# Substitutions in a nanobody designed against toxin YafO

The target is toxin YafO from a Gammaproteobacteria bacterium.

Target sequence: MIEIFKTELIRKQATPTELEQLEKDFARYKETGIPADCFGRDVLYNHVNSLPSVLSAELKHIHLLPSAHKSVNTTRQFNKTSDNHLVYCNGYYSNEAYLLIAILAPDAHAQSRKNNVMFKLAQIAENFRENN

Starting nanobody, numbered sequentially along the chain: QVQLVESGGGSVQAGGSLRLSCAASGSIDDSYAYAWFRQAPGKGREGVAVISDSTYYADAVKGRFTISQDNAKNTLYLQMNSLKPEDTAMYYCAAPESFKLGLNVFNPDLYDYWGQGTQVTVSS

Here is the predicted structure of the unmutated complex.
Amino acid sequence: MIEIFKTELIRKQATPTELEQLEKDFARYKETGIPADCFGRDVLYNHVNSLPSVLSAELKHIHLLPSAHKSVNTTRQFNKTSDNHLVYCNGYYSNEAYLLIAILAPDAHAQSRKNNVMFKLAQIAENFRENN
Amino acid sequence: QVQLVESGGGSVQAGGSLRLSCAASGSIDDSYAYAWFRQAPGKGREGVAVISDSTYYADAVKGRFTISQDNAKNTLYLQMNSLKPEDTAMYYCAAPESFKLGLNVFNPDLYDYWGQGTQVTVSS
């Protein structure tokens, strides 16, 4: 059974209705492998200049797509990108545990280039993973 | 630590204009966004405008207010045109600690630094 945890921060970054829908879509996606319409590219932060802490935390993000548009069905998920990113991690001890850490928006790519931002996100992920 | 100080408030007749300023000092290099909020008597703080690499406006002020920032990013401005009595409020500038805003840029709980406010009064 997929278990989804959320930070206090992400609870403030979206309305309760938006966050509830995001959580349901995320759980279904991780259970089935089928992304919701709003889920684009889903990858690790694995840039050559990434901090060691970001790499060791296995920090991941999903590109959140505009709700008003359906992507062309033939477009692969990897090619569906945005500048609003859901940052999350998987548990270390449980492959069914996930933490939704934060939504990087606006300007997610610019924010993710900042080492102080990425270091803080990695610390949150490491703390979760040490216990899950 | 970021310190924020507003100025430029005052009284005007409906249809008039005002320009608010916010001077930012301290550790401003860590802030990626600045905002104007307002609070009318007996009401909660509401978002007015946000500037980052993009700009965002509350529906009530769109087309009438313009948020901007100087090149050094030390001073935030709010140009307020076509003012209405409903715009009467204490106006605050605010900034978050890094990355907090998410999808809800007008949530005041996400802003860590606040000025003392400047009063805007619009008469009929």
């Amino acid at each position: 059974m997929i278990e989804i945890f959320k930070t206090e921060l992400i609870r403030k970054q979206a309305t309760p209705t938006e966050l509830e829908q995001l959580e349901k879509d995320f759980a279904r996606y991780k259970e089935t492998g089928i992304p919701a319409d709003c889920f684009g590219r889903d990858v690790l932060y694995n840039h050559v200049n990434s901090l060691p802490s970001v790499l060791s935390a296995e920090l991941k993000h999903i590109h959140l797509l505009p709700s008003a548009h359906k992507s062309v069905n033939t477009t692969r998920q990897f090619n569906k990108t945005s500048d609003n990113h859901l940052v999350y991690c998987n548990g270390y001890y449980s492959n069914e545990a996930y933490l939704l850490i934060a939504i990087l928006a606006p300007d997610a790519h610019a924010q993710s280039r900042k080492n102080n931002v990425m270091f803080k996100l990695a610390q949150i992920a490491e703390n979760f993973r040490e216990n899950n | 630590q970021v310190q924020l100080v507003e100025s430029g408030g005052g009284s005007v007749q409906a249809g008039g204009s005002l320009r608010l300023s916010c001077a930012a000092s301290g550790s401003i290099d860590d802030s990626y966004a600045y905002a104007w909020f307002r609070q009318a008597p007996g009401k909660g703080r509401e978002g007015v405008a946000v500037i980052s690499d993009s700009t965002y406006y509350a529906d009530a002020v769109k087309g009438r207010f313009t948020i901007s920032q100087d090149n050094a990013k030390n001073t935030l401005y709010l140009q307020m045109n076509s003012l209405k009595p409903e715009d009467t409020a204490m106006y605050y500038c605010a900034a978050p600690e890094s990355f907090k805003l998410g999808l809800n840029v007008f949530n005041p709980d996400l802003y860590d630094y606040w000025g003392q406010g400047t009063q805007v009064t619009v008469s009929s």

All structures and changes in binding described here are computed predictions, not measurements.

Design 1. Asp30→Ser (CDR1) and Val105→Pro (CDR3) are made in the starting nanobody, which serves as the template until a better design replaces it. The original residues only graze target Asn116 and Pro106, respectively. The predicted binding outcome, relative to the template, is a large loss. No reliable pose emerges; proline may distort CDR3, as the faint contacts explain little.

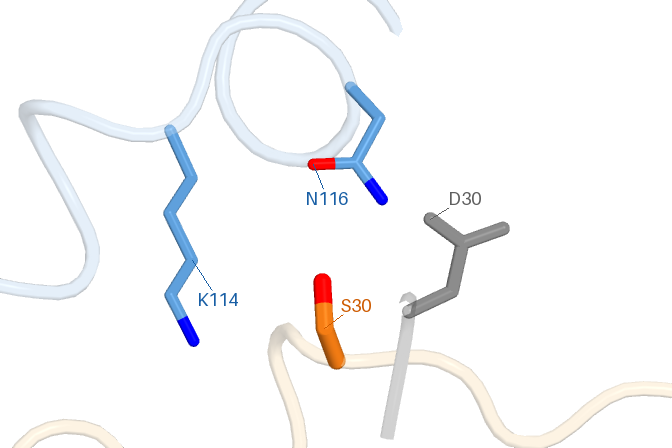
Asp30→Ser near target Lys114 and Asn116, with the old side chain gray, the new one orange and target residues blue. Only one of the repeated predictions is pictured each time, with dashes for its possible hydrogen bonds; the text counts only contacts that most of the models share.

Design 2. Tyr32→Met removes a CDR1 ring lying against target Pro106 and Gln111, and Gly102→Asp alters a CDR3 residue whose backbone hydrogen-bonds to that of target Ala105. As modelled, the binder falls far short of the template. Its placement is uncertain, perhaps because a side chain at position 102 obstructs the close approach of the backbones, although losing the ring may also matter.

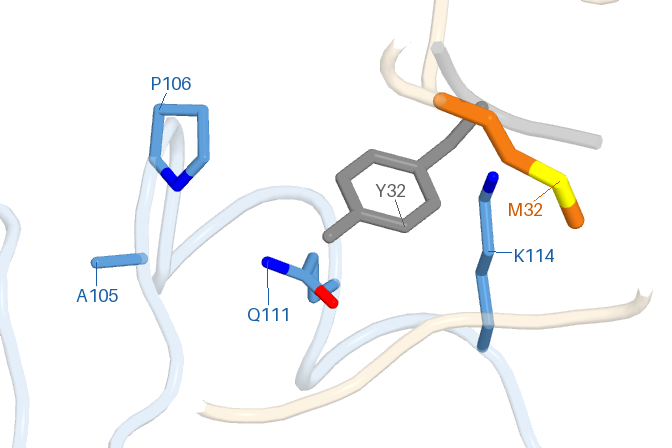
Tyr32→Met, overlaid on the template's pose, with target Pro106 and Gln111.

Design 3. Asp30→Phe is paired with Ser54→Asn (CDR2). Asp30 lightly touches target Asn116, while Ser54 has no persistent contact. The pair is predicted to leave binding essentially unchanged, and the template is kept. Phe30 finds no steady partner, Asn54 brushes target Asp107, and binder Val105 now rests on target Pro106. Both substituted positions appear peripheral.

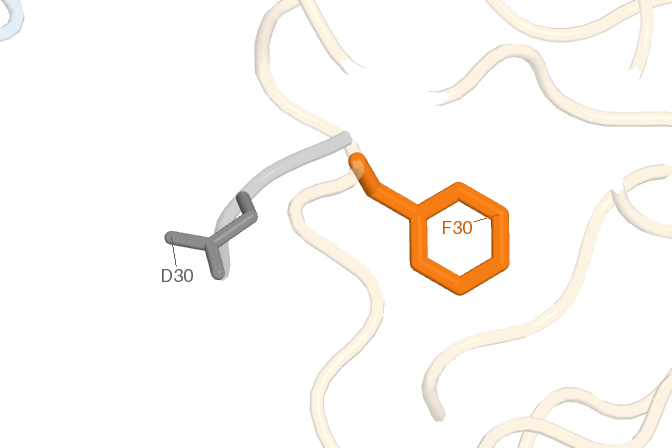
Asp30→Phe, with the template overlaid on the new pose and no target residue near enough to draw.

Design 4. Asp53→Thr (CDR2) accompanies Phe99→Asp (CDR3). Asp53 lies against target Asp107, making a backbone hydrogen bond despite their like charges. Phe99 sits among target Leu9, Leu104, Gln111, Val117, Lys120 and Leu121, with a backbone hydrogen bond to Gln13. Against the template, the computed outcome is a large loss of binding. No dependable complex results, plausibly because burying a carboxylate in this largely hydrophobic pocket is costly.

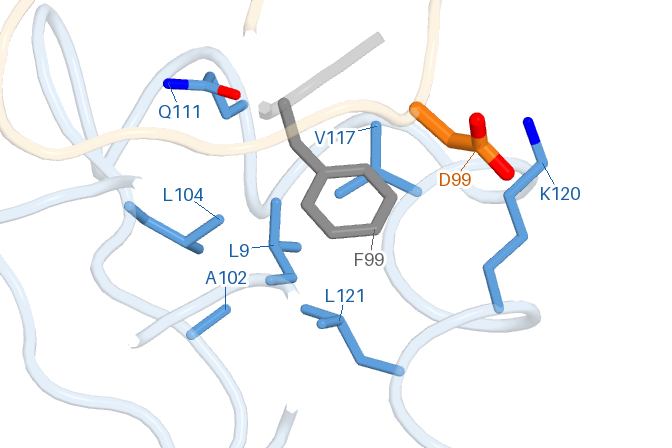
Phe99→Asp, overlaid on the template's pose, among target Leu9, Leu104, Val117 and Leu121.

Design 5. Asp53→Leu removes the charge beside target Asp107, and Tyr56→Gly removes a CDR2 ring resting on target Pro106. The binder is predicted to underperform the template by a wide margin. It cannot be placed reliably. Aromatic rings pack well against proline, so the missing tyrosine is a plausible cause, though its effect is not isolated.

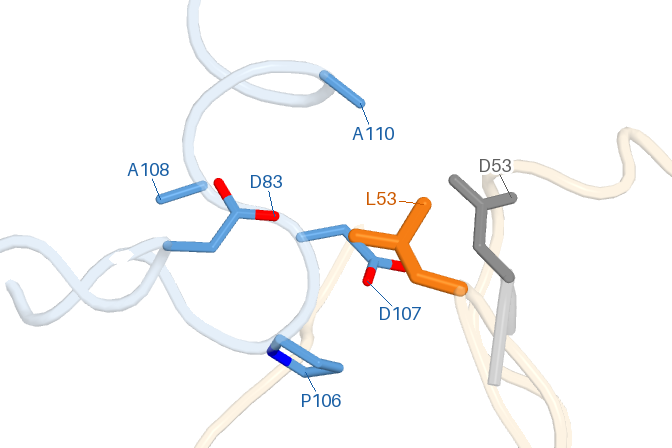
Asp53→Leu, overlaid on the template's pose, near target Pro106 and Asp107.

Design 6. Leu101→Tyr and Gly102→Phe enlarge adjacent CDR3 residues. Leu101 grazes target Gln13, Ala105 and Pro106, while Gly102 pairs with the Ala105 backbone. Together they greatly weaken the predicted interaction. The new contacts are unresolved; two rings may be too bulky where the loop runs close to the target.

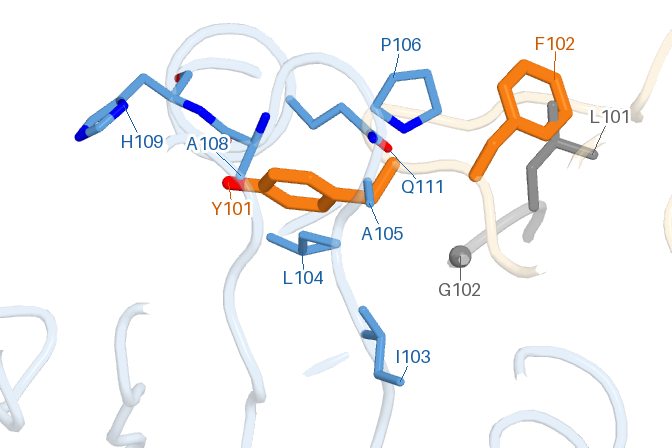
Leu101→Tyr and Gly102→Phe, overlaid on the template's pose, near target Ile103, Ala105 and Pro106.

Design 7. Asp53→Ser and Gly102→His change the residues that hydrogen-bond to target Asp107 and Ala105, respectively. Compared with the template, the expected result is a steep drop in binding. No trustworthy pose is found. Histidine is another chemically distinct replacement for Gly102 to fare poorly, suggesting a constraint of space or backbone shape.

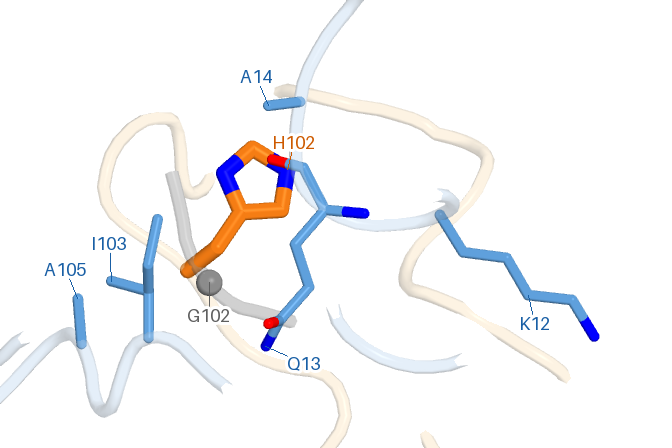
Gly102→His with target Gln13, Ala14, Ile103 and Ala105.

Design 8. Phe99→Leu shrinks the side chain in the pocket around target Leu104, and Leu101→Trp enlarges one skimming target Gln13, Ala105 and Pro106. In the prediction, this binder trails the template badly. Its pose is undetermined. Leucine may underfill the pocket, tryptophan may crowd the loop, or both.

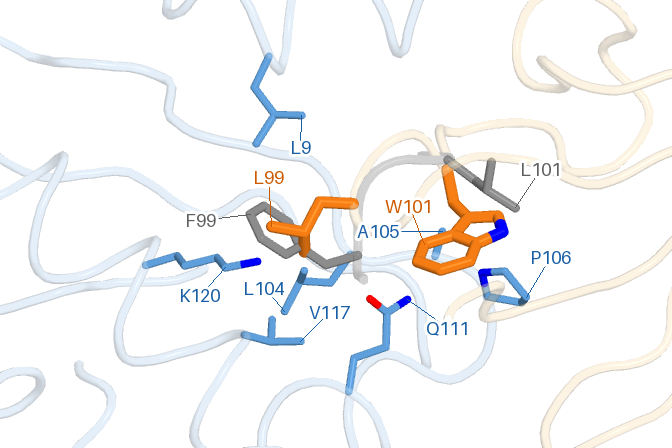
Phe99→Leu and Leu101→Trp with target Leu9, Leu104, Pro106 and Val117.

Design 9. Tyr56→Phe deletes the hydroxyl from the ring on target Pro106, and Val105→Thr makes a marginal neighbor of that proline more polar. The pair is predicted to weaken the interaction, though less severely than the preceding losses. No pose is well supported, and the template's contacts do not explain the cost of such conservative substitutions.

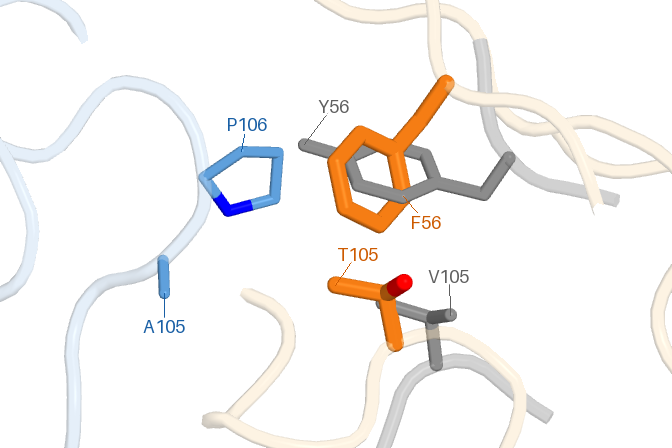
Val105→Thr and Tyr56→Phe with target Ala105 and Pro106.

Design 10. Tyr32→Asp replaces the ring against target Pro106 and Gln111. Leu103→Glu replaces a CDR3 residue that leans on target Ile103 and pairs with the Gln13 backbone. The modelled outcome is a large loss of binding relative to the template. No reliable contacts can be assigned, but charged groups probably substitute poorly for nonpolar packing at either site.

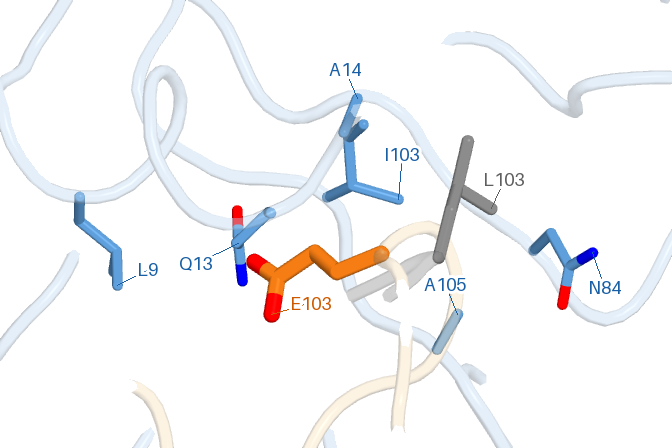
Leu103→Glu, overlaid on the template's pose, with target Gln13, Ala14 and Ile103.

Design 11. Tyr34→Met changes a CDR1 residue with no lasting target contact, and Asp53→Gly removes the carboxylate beside target Asp107. The binder is predicted to outperform the template and takes its place. Met34 also lacks a steady contact, and Gly53 only grazes Asp107. Elsewhere, binder Asp29 gains a salt bridge to target Lys114, and binder Asn104 a hydrogen bond to the target Lys12 backbone. Relief of charge repulsion is a likely reason, possibly masked by the partner substitutions in designs 4, 5 and 7, but Met34 may also contribute.

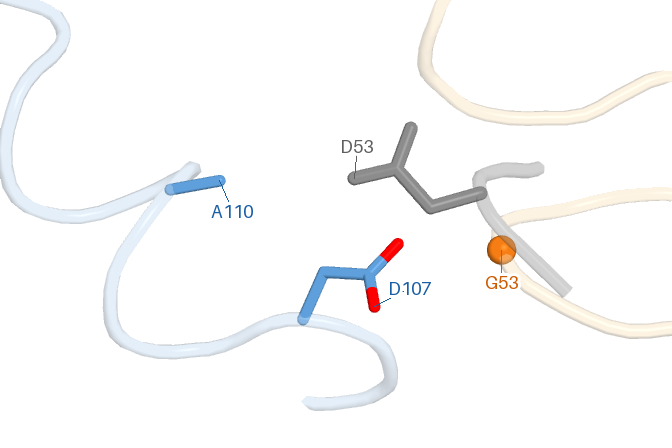
Asp53→Gly with target Asp107 and Ala110.

Design 12. In the new template, Asp29→Ser removes the CDR1 salt bridge to target Lys114, and Gly102→Ala adds a methyl group beside the backbone bond to target Ala105. These substitutions sharply weaken the computed interaction. No convincing pose remains. Even alanine may be too large at position 102, although the lost charge pair confounds the comparison.

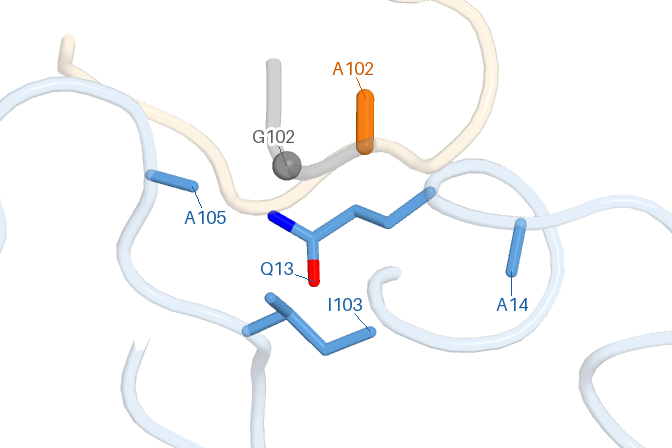
Gly102→Ala, overlaid on the template's pose, with target Gln13, Ile103 and Ala105.

Design 13. Phe99→Leu is combined with Leu103→Asn. Here Phe99 contacts target Leu9, Leu104, Val117 and Leu121, while Leu103 meets target Ile103 and the Gln13 backbone. The predicted outcome, set against the template, is a major loss of binding. The geometry is uncertain; reduced hydrophobic contact at both sites is a reasonable explanation.

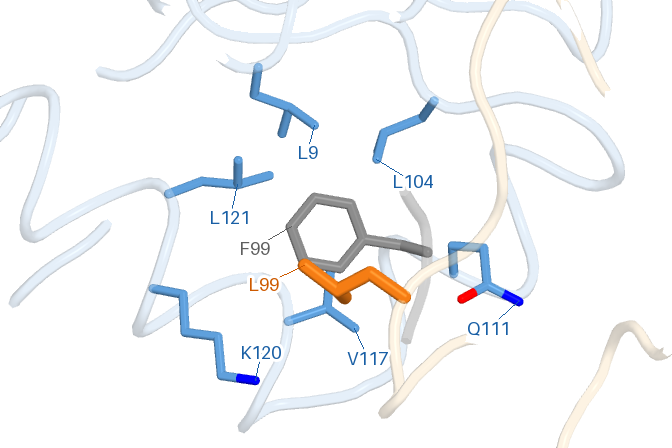
Phe99→Leu, overlaid on the template's pose, among target Leu9, Leu104, Val117 and Leu121.

Design 14. Leu101→His and Leu103→Tyr replace one leucine that brushes target Gln13 and Ala105 and another that rests on target Ile103. As computed, the binder greatly underperforms the template. It adopts no well-defined pose. Rigid, partly polar rings may fit this stretch of CDR3 less well than aliphatic side chains.

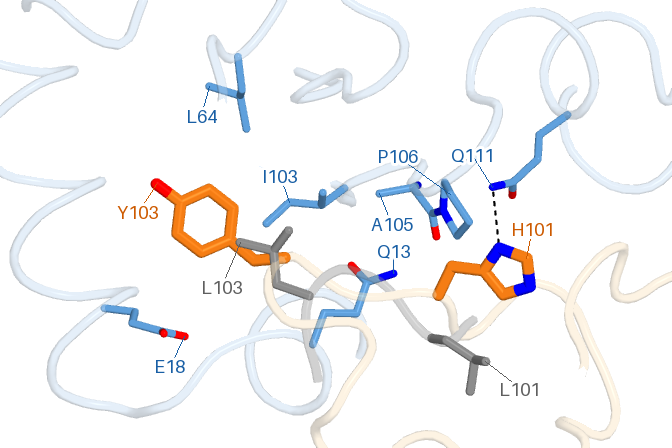
Leu103→Tyr and Leu101→His with target Gln13, Ile103 and Ala105.

Design 15. Ser52→Tyr enlarges a CDR2 residue lying against target Pro106, and Leu101→Tyr enlarges one lightly touching target Gln13 and Ala105. The pair is expected to weaken the interaction greatly. The binder shifts to a different pose: Tyr52 meets target Leu65 and Pro66, while Tyr101 contacts target Gln21, Leu22, Cys38 and Phe39 and hydrogen-bonds to Asp25. The rings may not fit the original site, and the new contacts apparently do not compensate.

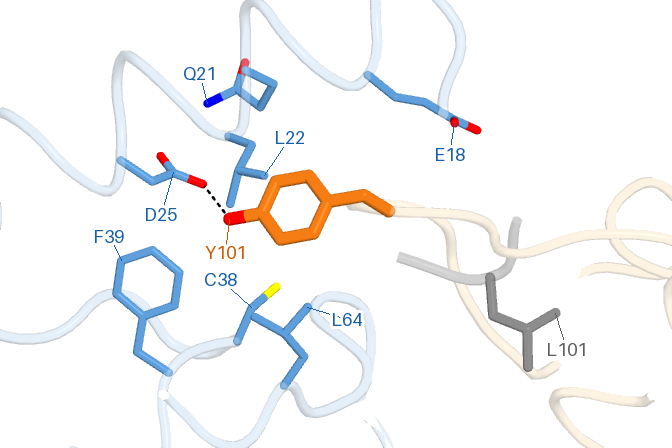
Leu101→Tyr, with the template overlaid on the new pose, near target Gln21, Leu22, Asp25 and Phe39.

Design 16. Ser31→Asp adds a charge to a CDR1 residue hydrogen-bonded to target Lys114, and Phe99→Trp enlarges the ring among target Leu9, Leu104, Val117 and Leu121. The predicted binding outcome is a gain over the template, and both substitutions are carried forward. Asp31 forms a salt bridge with target Lys114 and a hydrogen bond with Asn116; Trp99 keeps the pocket contacts and reaches target Gln111. Binder Asp109 now touches target Lys12, whereas binder Asp29 loses its salt bridge and binder Tyr32 its contacts with target Ala105 and Gln111. A fuller pocket, a better placed charge, or both may account for the gain.

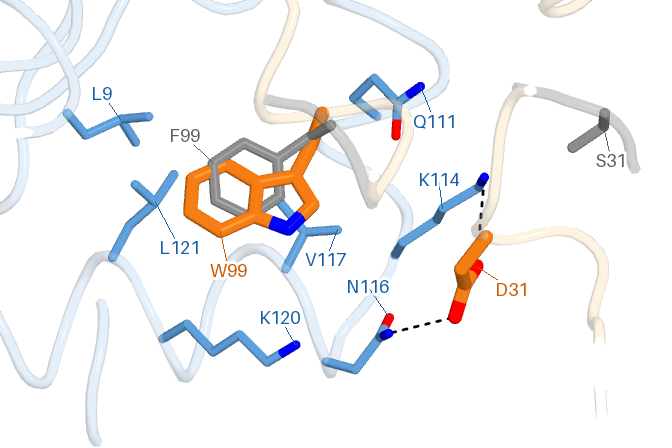
Phe99→Trp and Ser31→Asp with target Leu9, Gln111, Lys114, Asn116 and Val117.

Design 17. Ser98→Ala and Val105→Ile both lie in CDR3. Ser98 grazes target Ala105 and Gln111, and Val105 has no persistent contact in this template. The binder is predicted to outperform the template and replaces it. Ala98 retains the same light contacts and Ile105 gains none, so these contacts do not explain the improvement; an effect on loop conformation is possible.

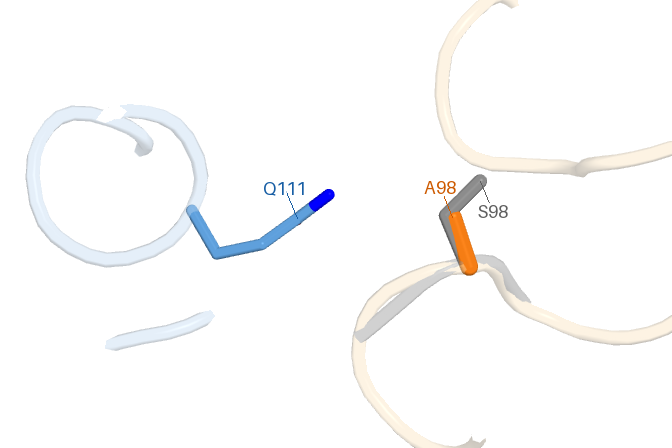
Ser98→Ala with target Gln111.

Design 17 is the best overall and is predicted to bind far better than the starting nanobody. It carries Ser31→Asp, Tyr34→Met, Asp53→Gly, Ser98→Ala, Phe99→Trp and Val105→Ile.

Final sequence: QVQLVESGGGSVQAGGSLRLSCAASGSIDDDYAMAWFRQAPGKGREGVAVISGSTYYADAVKGRFTISQDNAKNTLYLQMNSLKPEDTAMYYCAAPEAWKLGLNIFNPDLYDYWGQGTQVTVSS

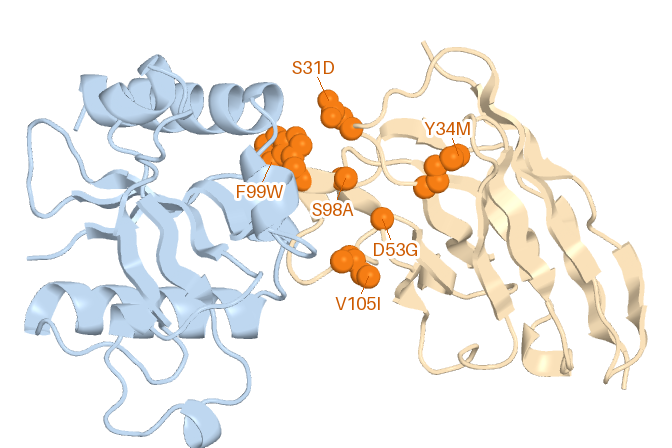
The final complex, with the target pale blue, the binder pale orange and side chains that differ from the start as orange spheres.

Because substitutions come in pairs, preferences at single positions are inferences. The predictions favor an interface carried by CDR3, with a large aromatic residue at binder position 99 filling the pocket of target Leu9, Leu104, Val117 and Leu121. They favor glycine at 102 for backbone pairing with target Ala105, and leucine at 103 against target Ile103. Binder Lys100, Leu103 and Asn104 make backbone hydrogen bonds to target Gln13, while binder Asn107, Asp109 and Leu110 engage target Lys12. Around this core, acidic binder residues Asp31 and Glu97 complement target Lys114 and Lys120, and binder Tyr56 covers target Pro106.

The predictions disfavor an acid at binder position 53 beside target Asp107, a smaller or charged residue at 99, rings at 101, any tested side chain at 102, and polar replacements at 103. They also favor keeping binder Tyr32 and Tyr56, with valine or isoleucine at 105.